Nanobody design against a bacterial BrnT family toxin

Target sequence: MRKHGVDFADAATIFDDPLAVTVPDEGTEESRFVTIGSDAQARVLVVVYVWRDVRIRIISARRASRSEWRQYEG

Starting nanobody, numbered sequentially along the chain rather than by an antibody scheme: QVQLQESGGGLVQAGGSLRLSCKASGIIFSRYHMTWYRQAPGKERELVALILAGGSKYTVDSVKGRFTISRDNVQNTVYLEMNNLKPEDTAVYYCNALGPSPGEHYWGQGTQVTVSS

This is the structural model for those sequences.
């Protein structure tokens, strides 16, 4: 059963989006990031992940809210 | 065989600029996320900047506005443009390649950057 209805393999495709926006995750320890981007299915996702050492571990992936979608569009 | 080769380091006066390069071979470079780390003597290796396969980038606050990461998927090279260098930027700089599959990660051997006051 997938959390938030987004498979992490699909979520990882947002890392290919040249328009994606990447920021550090607020209020968290070092090495946690948020990327907002379009996946291979043209969904705008918010993906939270840890980049420690030599790997990325996706923590959560969900569809962007209406306000987040507006932020992505600019 | 996968190889990451850093170059462009050296000795520079404070306020100066350097451009680091990391050329990759033996990988499908466009699929890899690229990162610059640095390690000063007696300190832990720390993240400096990253650029995702798609081109989205992030630079840590301590070097934001001074350092810019970029990539050239034709030349299989990631760059770190370093401007307004400070003595505290003195370190060995390492590039790192992280692929889409588990176990696909590689480190370069590093290039020394020394900033004199």
């Amino acid at each position: 059963m997938r959390k938030h209805g987004v498979d992490f393999a699909d979520a990882a495709t947002i890392f290919d989006d040249p328009l994606a926006v990447t920021v550090p995750d607020e209020g968290t320890e070092e090495s946690r990031f948020v990327t907002i981007g379009s996946d291979a299915q043209a969904r705008v996702l918010v993906v939270v992940y840890v980049w420690r050492d030599v790997r990325i571990r996706i923590i959560s992936a969900r569809r962007a809210s209406r306000s987040e979608w507006r932020q992505y569009e600019g | 065989q996968v190889q990451l080769q850093e170059s462009g380091g050296g000795l520079v006066q404070a306020g100066g600029s350097l451009r680091l390069s990391c050329k990759a071979s033996g990988i499908i470079f466009s699929r890899y996320h690229m990162t610059w780390y640095r390690q000063a003597p007696g300190k832990e290796r720390e993240l400096v900047a990253l650029i995702l396969a798609g081109g989205s980038k992030y630079t840590v606050d301590s070097v934001k506005g001074r350092f810019t990461i970029s990539r050239d998927n034709v030349q299989n090279t990631v760059y770190l443009e370093m401007n307004n260098l400070k003595p505290e930027d003195t370190a060995v700089y390492y590039c790192n390649a992280l692929g889409p599959s588990p176990g696909e990660h590689y480190w370069g051997q590093g290039t020394q950057v020394t900033v004199s006051s």

All structures here were computed, and every binding outcome was judged from those modelled interfaces rather than measured.

Round 1. The starting nanobody, the first baseline, took four edits: Thr35 to Ile, Leu52 to Met, Ser56 to Thr and Leu98 to Ile. Thr35 had grazed target Trp51, and Leu52 had rested against target Phe15 and Trp51. Ser56 had hydrogen-bonded to target Thr22 and the Ala20 backbone, while Leu98 had lain against target Trp51, Val54, Arg55 and Ile56. The set amounted to a large downgrade in predicted binding. The variant could not be placed reliably on the target, so no single edit could be blamed.

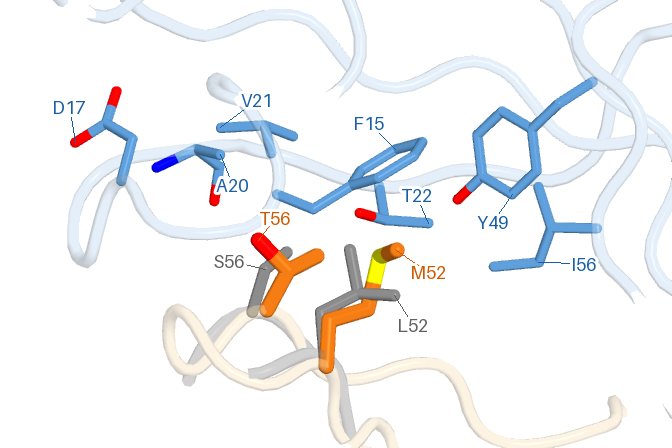
Leu52 to Met and Ser56 to Thr, overlaid on the earlier pose near target Phe15, Ala20 and Thr22, with old side chains gray, new ones orange and target residues blue. The close-ups each come from a single predicted structure, whose polar contacts are dashed; the text follows the consensus of the predictions, so the two can differ.

Round 2. The edits were Leu52 to Gln, Tyr58 to Lys and Asn96 to Asp. In CDR2, Leu52 had touched target Phe15 and Trp51, and Tyr58 target Pro24 and Phe33; Asn96 in CDR3 had no lasting contact. In the prediction, the variant fell far short of the baseline. No dependable pose emerged. Polar or charged groups may have been poor partners for these nonpolar target side chains.

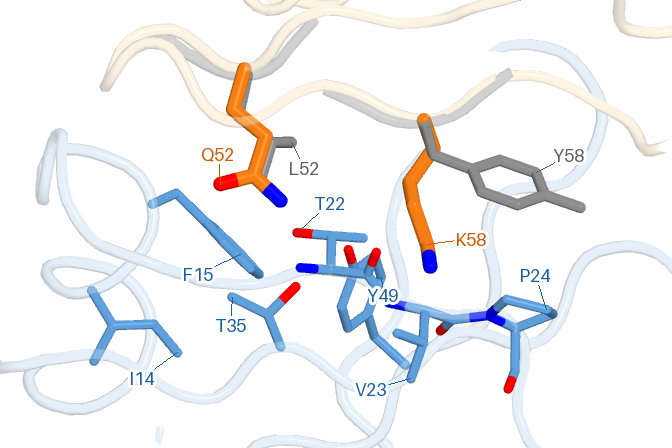
Leu52 to Gln and Tyr58 to Lys, overlaid on the earlier pose near target Phe15, Thr22 and Pro24.

Round 3. His33 went to Trp, Ala53 to Val, Ser56 to Ile and His105 to Val. His33 in CDR1 had sat against target Phe15, Trp51 and Ile56, and Ala53 had brushed target Phe15 and Asp16. Ser56 had bonded to target Ala20 and Thr22, and His105 had touched target Val54. The predicted outcome was a steep decline in binding. The binder's placement became uncertain. Crowding by the tryptophan and loss of the serine hydroxyl were both plausible causes.

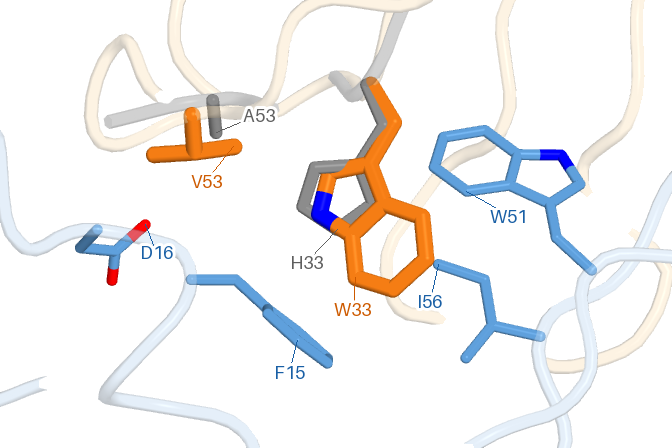
His33 to Trp and Ala53 to Val, overlaid on the earlier pose near target Phe15, Asp16, Trp51 and Ile56.

Round 4. Leu98 to Met was tried alone, at the CDR3 position that met target Trp51, Val54, Arg55 and Ile56. It counted as a downgrade to predicted binding. The model gave no trustworthy pose. Methionine is also hydrophobic but is unbranched and more flexible, which suggested that shape mattered here as well as hydrophobicity.

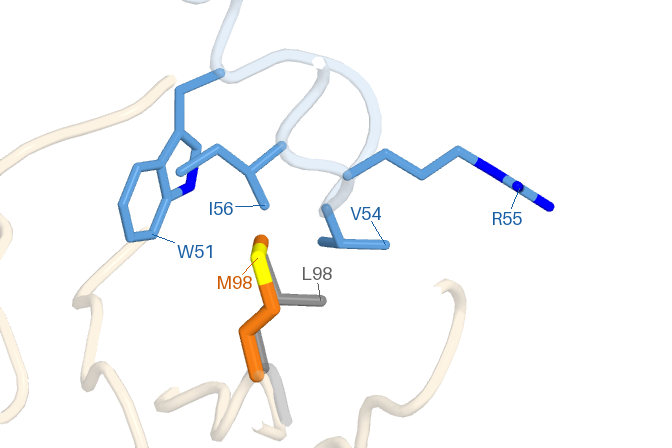
Leu98 to Met beside target Trp51, Val54, Arg55 and Ile56.

Round 5. The edits were Leu52 to Phe, Ala53 to Val, Ser56 to Asp and Gly99 to Arg. Leu52 had contacted target Phe15 and Trp51, Ala53 had skimmed target Phe15 and Asp16, and Ser56 had bonded to target Ala20 and Thr22. Gly99 had no regular partner. The variant was predicted to outperform the baseline by a wide margin, and replaced it. Phe52 settled among target Thr22, Phe33, Tyr49 and Trp51, and Val53 met target Pro18. Asp56 hydrogen-bonded to the target Thr22 backbone, and Arg99 formed a salt bridge with target Asp16. Framework Tyr37 gained a hydrogen bond to target Trp51 and packing against target Asp53 and Val54. Some contacts disappeared, including the backbone bond from binder Gly54 to target Phe15. A ring in an aromatic cluster and a new charge pair probably outweighed the losses, though the credit belonged to the whole set.

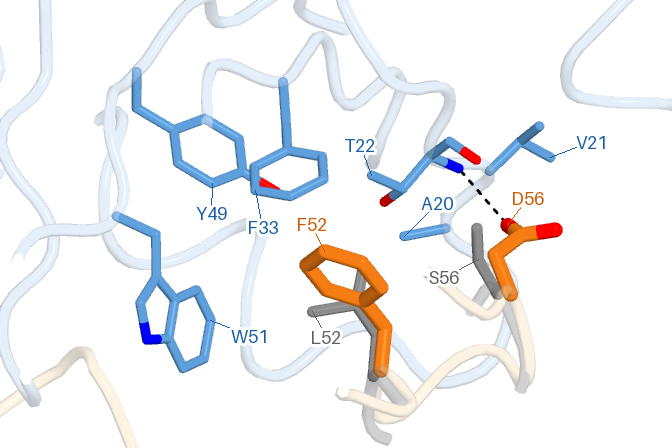
Leu52 to Phe and Ser56 to Asp near target Thr22, Phe33, Tyr49 and Trp51, with the old binder overlaid on the new pose.

Round 6. Leu98, now resting on target Trp51 and Ile56, was changed to Asp. The result was a decline in predicted binding. Asp98 still reached target Trp51 but not Ile56, and a new hydrogen bond from binder His33 to the target Phe15 backbone did not compensate. A short, charged side chain likely covered this hydrophobic patch poorly and was costly to strip of water.

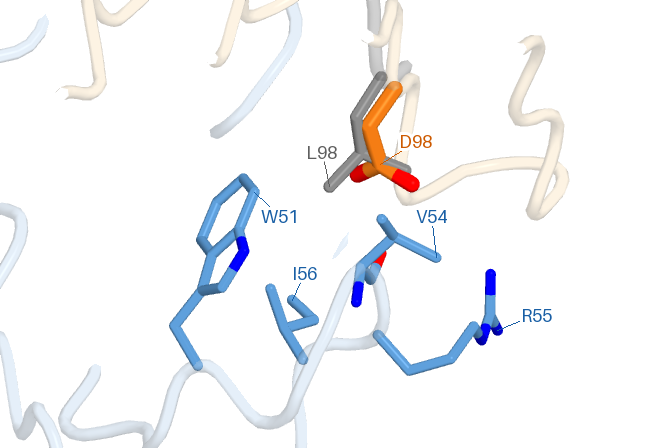
Leu98 to Asp beside target Trp51, Val54, Arg55 and Ile56.

Round 7. Leu50 went to Asn, Phe52 to Tyr and His105 to Asp. Leu50 had leaned on target Phe33 and Trp51, Phe52 on target Thr22, Phe33, Tyr49 and Trp51, and His105 on target Val54. Together they were a major downgrade to modelled binding. No reliable complex was obtained. Each edit brought polarity or charge to a largely nonpolar contact, which was a likely shared weakness.

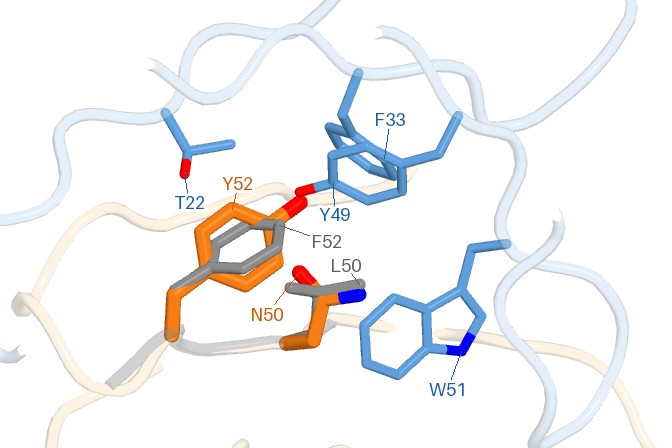
Phe52 to Tyr and Leu50 to Asn, overlaid on the earlier pose near target Thr22, Phe33, Tyr49 and Trp51.

Round 8. The edits were Tyr58 to Phe, Leu98 to Gly and His105 to Phe. The old residues had touched, in turn, target Phe33, target Trp51 and Ile56, and target Val54. This variant underperformed the baseline in the prediction. Phe58 added contact with target Pro24, Phe105 added target Arg55, and binder Thr35 came against target Trp51, but Gly98 held nothing steadily. Leaving position 98 without a side chain may have cost more than the extra packing returned.

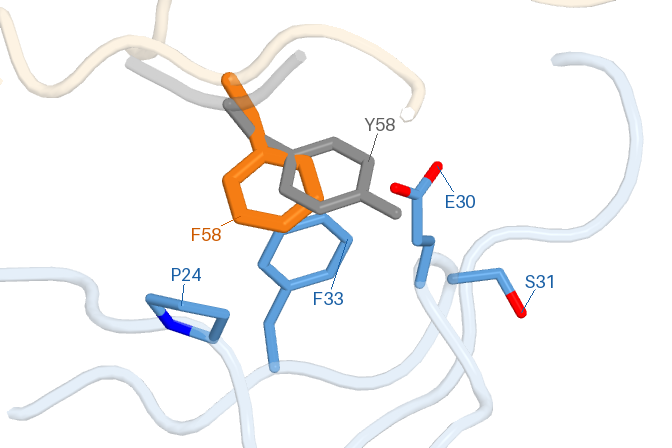
Tyr58 to Phe near target Pro24, Glu30, Ser31 and Phe33.

Round 9. Lys57 went to Thr, Leu98 to Tyr and His105 to Asn. Lys57 had no consistent contact, Leu98 had lain on target Trp51 and Ile56, and His105 on target Val54. Predicted binding improved, and the variant became the baseline. Tyr98 spread over target Trp51, Arg55 and Ile56 and hydrogen-bonded to the Ile56 backbone, while Asn105 bonded to the target Val54 backbone. Thr57 stayed out of contact, and binder Leu50 lost target Phe33. The gain probably came from broader packing and the two bonds along this stretch of target backbone, although no edit was isolated.

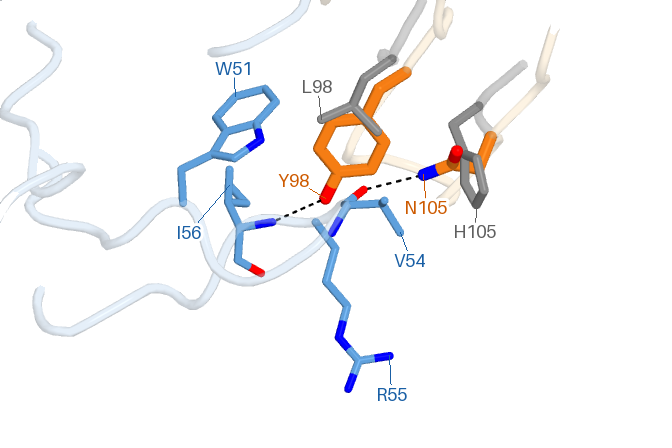
Leu98 to Tyr and His105 to Asn beside target Trp51, Val54, Arg55 and Ile56.

Round 10. Arg31 in CDR1, which only grazed target Asp16, was changed to Lys. This was an essentially neutral edit for predicted binding, and it was not kept. Lys31 rested against target Asp16 without forming a salt bridge. Exchanging one positive side chain for another at so marginal a contact apparently mattered little.

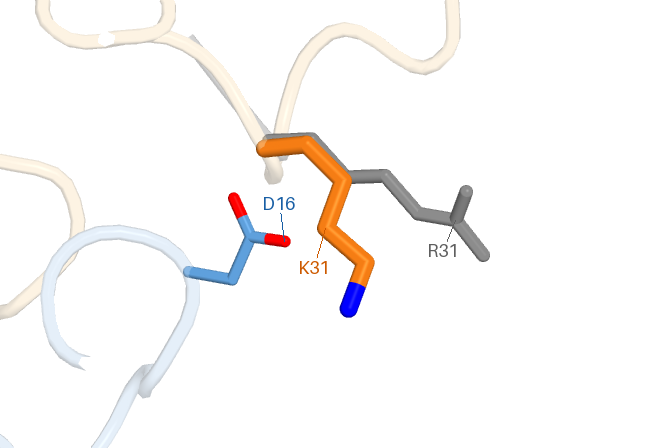
Arg31 to Lys beside target Asp16.

Round 11. His33, in contact with target Phe15 and Trp51, was changed to Tyr. The variant was predicted to bind less well than the baseline. Tyr33 kept both partners, but binder Ser101 lost its contact with target Thr13. The larger ring may have nudged CDR3 away, in keeping with the crowding suspected for tryptophan in round 3.

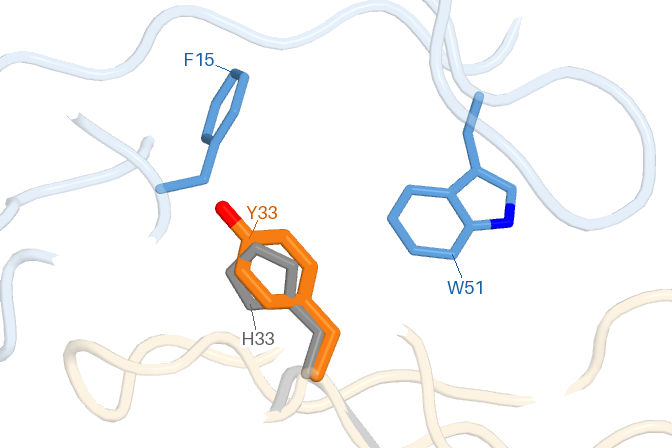
His33 to Tyr beside target Phe15 and Trp51.

Round 12. The edits were Phe52 to Val, Val53 to Asn, Tyr98 to Leu and Asn105 to Val. Phe52 had occupied the target's aromatic cluster, and Val53 had touched target Pro18. Tyr98 had covered target Trp51, Arg55 and Ile56, and it and Asn105 had bonded to the target backbone. Predicted binding dropped sharply. The model could not settle on a pose, plausibly because two large rings and two hydrogen-bonding groups went at once.

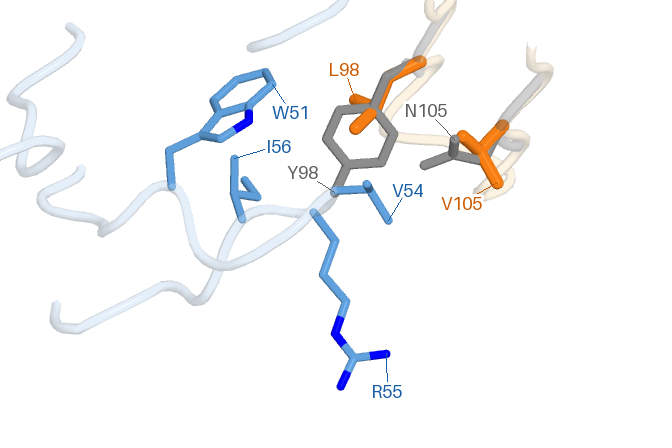
Tyr98 to Leu and Asn105 to Val, overlaid on the earlier pose near target Trp51, Val54, Arg55 and Ile56.

Round 13. Tyr58 went to Phe, Arg99 to Leu and Ser101 to Arg. Tyr58 had touched target Phe33, Arg99 had paired with target Asp16, and Ser101 had sat against target Ala12 and Thr13. The set was a large downgrade to computed binding. Phe58 kept target Phe33 and binder Leu50 regained it, while Leu99 found no stable partner. Arg101 took over the salt bridge to target Asp16 and kept Thr13, but lost Ala12. The charge pair alone thus seemed insufficient; its position, or a small residue against the target helix, may also have mattered.

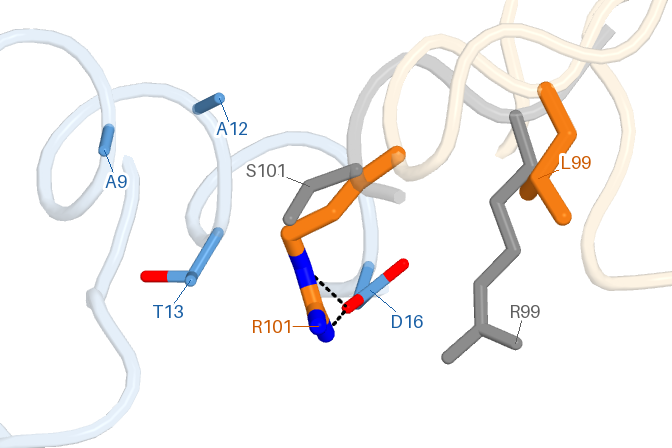
Ser101 to Arg and Arg99 to Leu near target Ala9, Ala12, Thr13 and Asp16.

Round 14. The edits were Phe52 to Leu, Tyr98 to Asp and Asn105 to Phe. Phe52 had met target Thr22, Phe33, Tyr49 and Trp51. Tyr98 had spanned target Trp51, Arg55 and Ile56, and Asn105 had bonded to the target Val54 backbone. The prediction put the variant far behind the baseline. Its pose was unresolved. Aspartate at 98 had already fared poorly alone in round 6, and giving up the Phe52 ring and the Asn105 amide probably added to the loss.

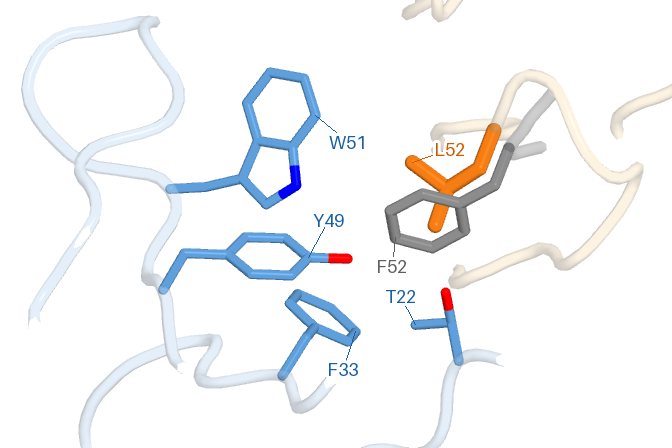
Phe52 to Leu near target Thr22, Phe33, Tyr49 and Trp51.

Round 15. Leu50 in CDR2, which rested on target Trp51, was changed to Asp. The outcome was a severe decline in predicted binding. This one edit left no credible pose. Burying a carboxylate against the tryptophan was likely unfavorable, and the asparagine in round 7 fitted the same apparent need for a nonpolar residue.

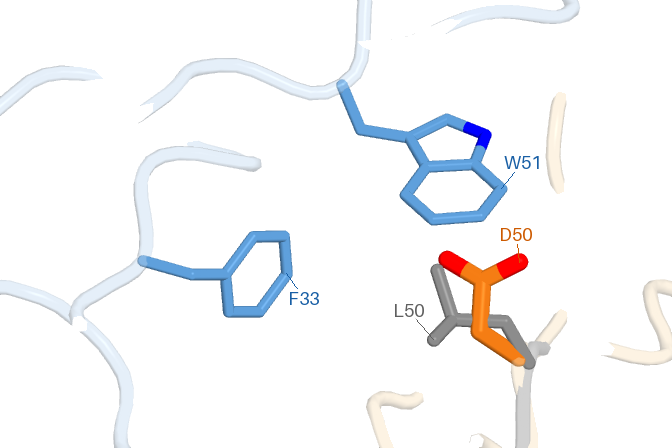
Leu50 to Asp, overlaid on the earlier pose near target Phe33 and Trp51.

Round 16. His33, lying against target Phe15 and Trp51, was changed to Ile. The edit was an upgrade to predicted binding and was carried into the baseline. Ile33 touched the same two residues, so the contacts did not explain the gain. A compact, nonpolar side chain may have fitted against those rings better than polar histidine or the bulkier tyrosine and tryptophan.

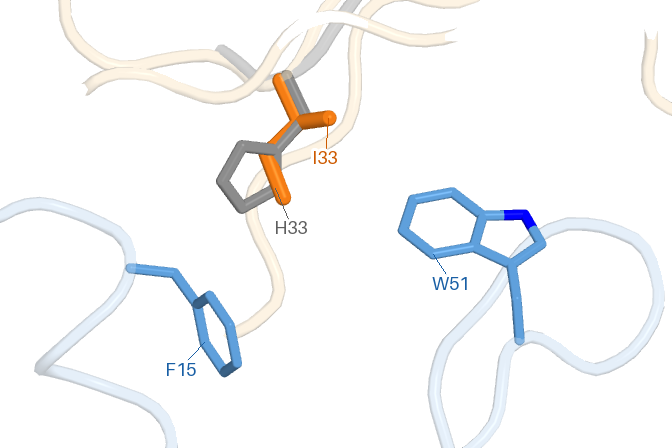
His33 to Ile beside target Phe15 and Trp51.

Round 17. Ile33 went to Tyr, Gly54 to Met, Arg99 to Lys and Ser101 to Thr. Ile33 had touched target Phe15 and Trp51, and Gly54 had brushed target Asp17, Pro18 and Ala20. Arg99 had paired with target Asp16, and Ser101 had met target Ala12 and Thr13. The variant was predicted to underperform the baseline badly. Tyr33 and Lys99 kept their predecessors' partners, Met54 reached target Pro18, and Thr101 bonded to the target Ala12 backbone. However, binder Val53 lost target Pro18, Asp56 lost its packing on target Thr22, and framework Arg45 lost a salt bridge to target Asp53. Added bulk may have displaced CDR2, and tyrosine at 33 had already been unfavorable alone.

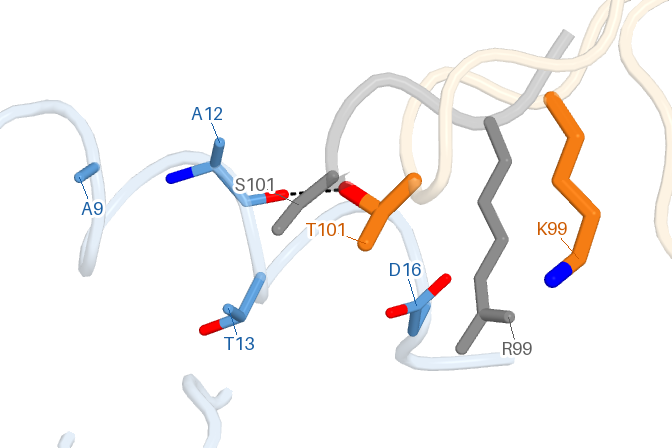
Ser101 to Thr and Arg99 to Lys near target Ala9, Ala12, Thr13 and Asp16.

The best design was the round 16 baseline, which had a confidently modelled interface and was predicted to bind far better than the start. It carried His33 to Ile, Leu52 to Phe, Ala53 to Val, Ser56 to Asp, Lys57 to Thr, Leu98 to Tyr, Gly99 to Arg and His105 to Asn.

Final sequence: QVQLQESGGGLVQAGGSLRLSCKASGIIFSRYIMTWYRQAPGKERELVALIFVGGDTYTVDSVKGRFTISRDNVQNTVYLEMNNLKPEDTAVYYCNAYRPSPGENYWGQGTQVTVSS

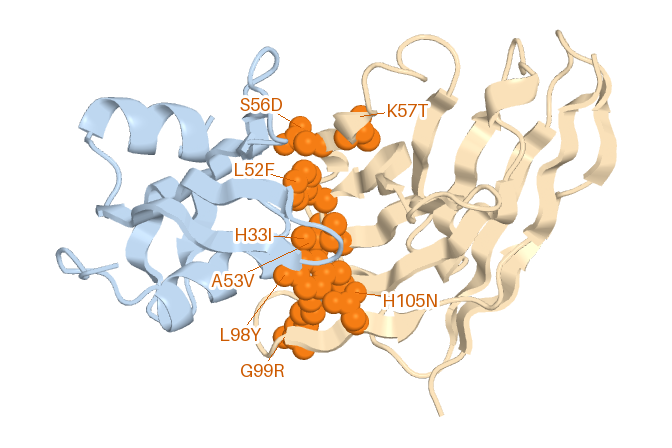
The whole final complex, with the target pale blue, the binder pale orange and side chains that differ from the start as orange spheres.

The predictions favored a binder that surrounded target Trp51 and its hydrophobic neighbors with well-fitting side chains. That meant compact, nonpolar Ile at binder position 33, Leu at 50, Phe at 52 reaching toward target Tyr49, and Tyr at 98, which both packed and bonded to the target backbone. Positions 33, 50 and 98 were each tested singly, while the support for Phe52, and for Tyr as the choice at 98, came from combined edits.

Around this core, the favored design paired Arg99 with target Asp16 and used Asp56 and Asn105 to bond to the backbone of target Thr22 and Val54. Val53 met target Pro18, Tyr58 covered target Pro24 and Phe33, and small Ser101 lay against the target helix. The framework contributed too, with Tyr37 bonding to target Trp51 and Asp53, and Arg45 and Lys64 pairing with target Asp53 and Glu26. The predictions argued against aspartate at 50 or 98, methionine at 98 and a large ring at 33, and, less directly, against glycine at 98 or replacing Phe52 and Arg99.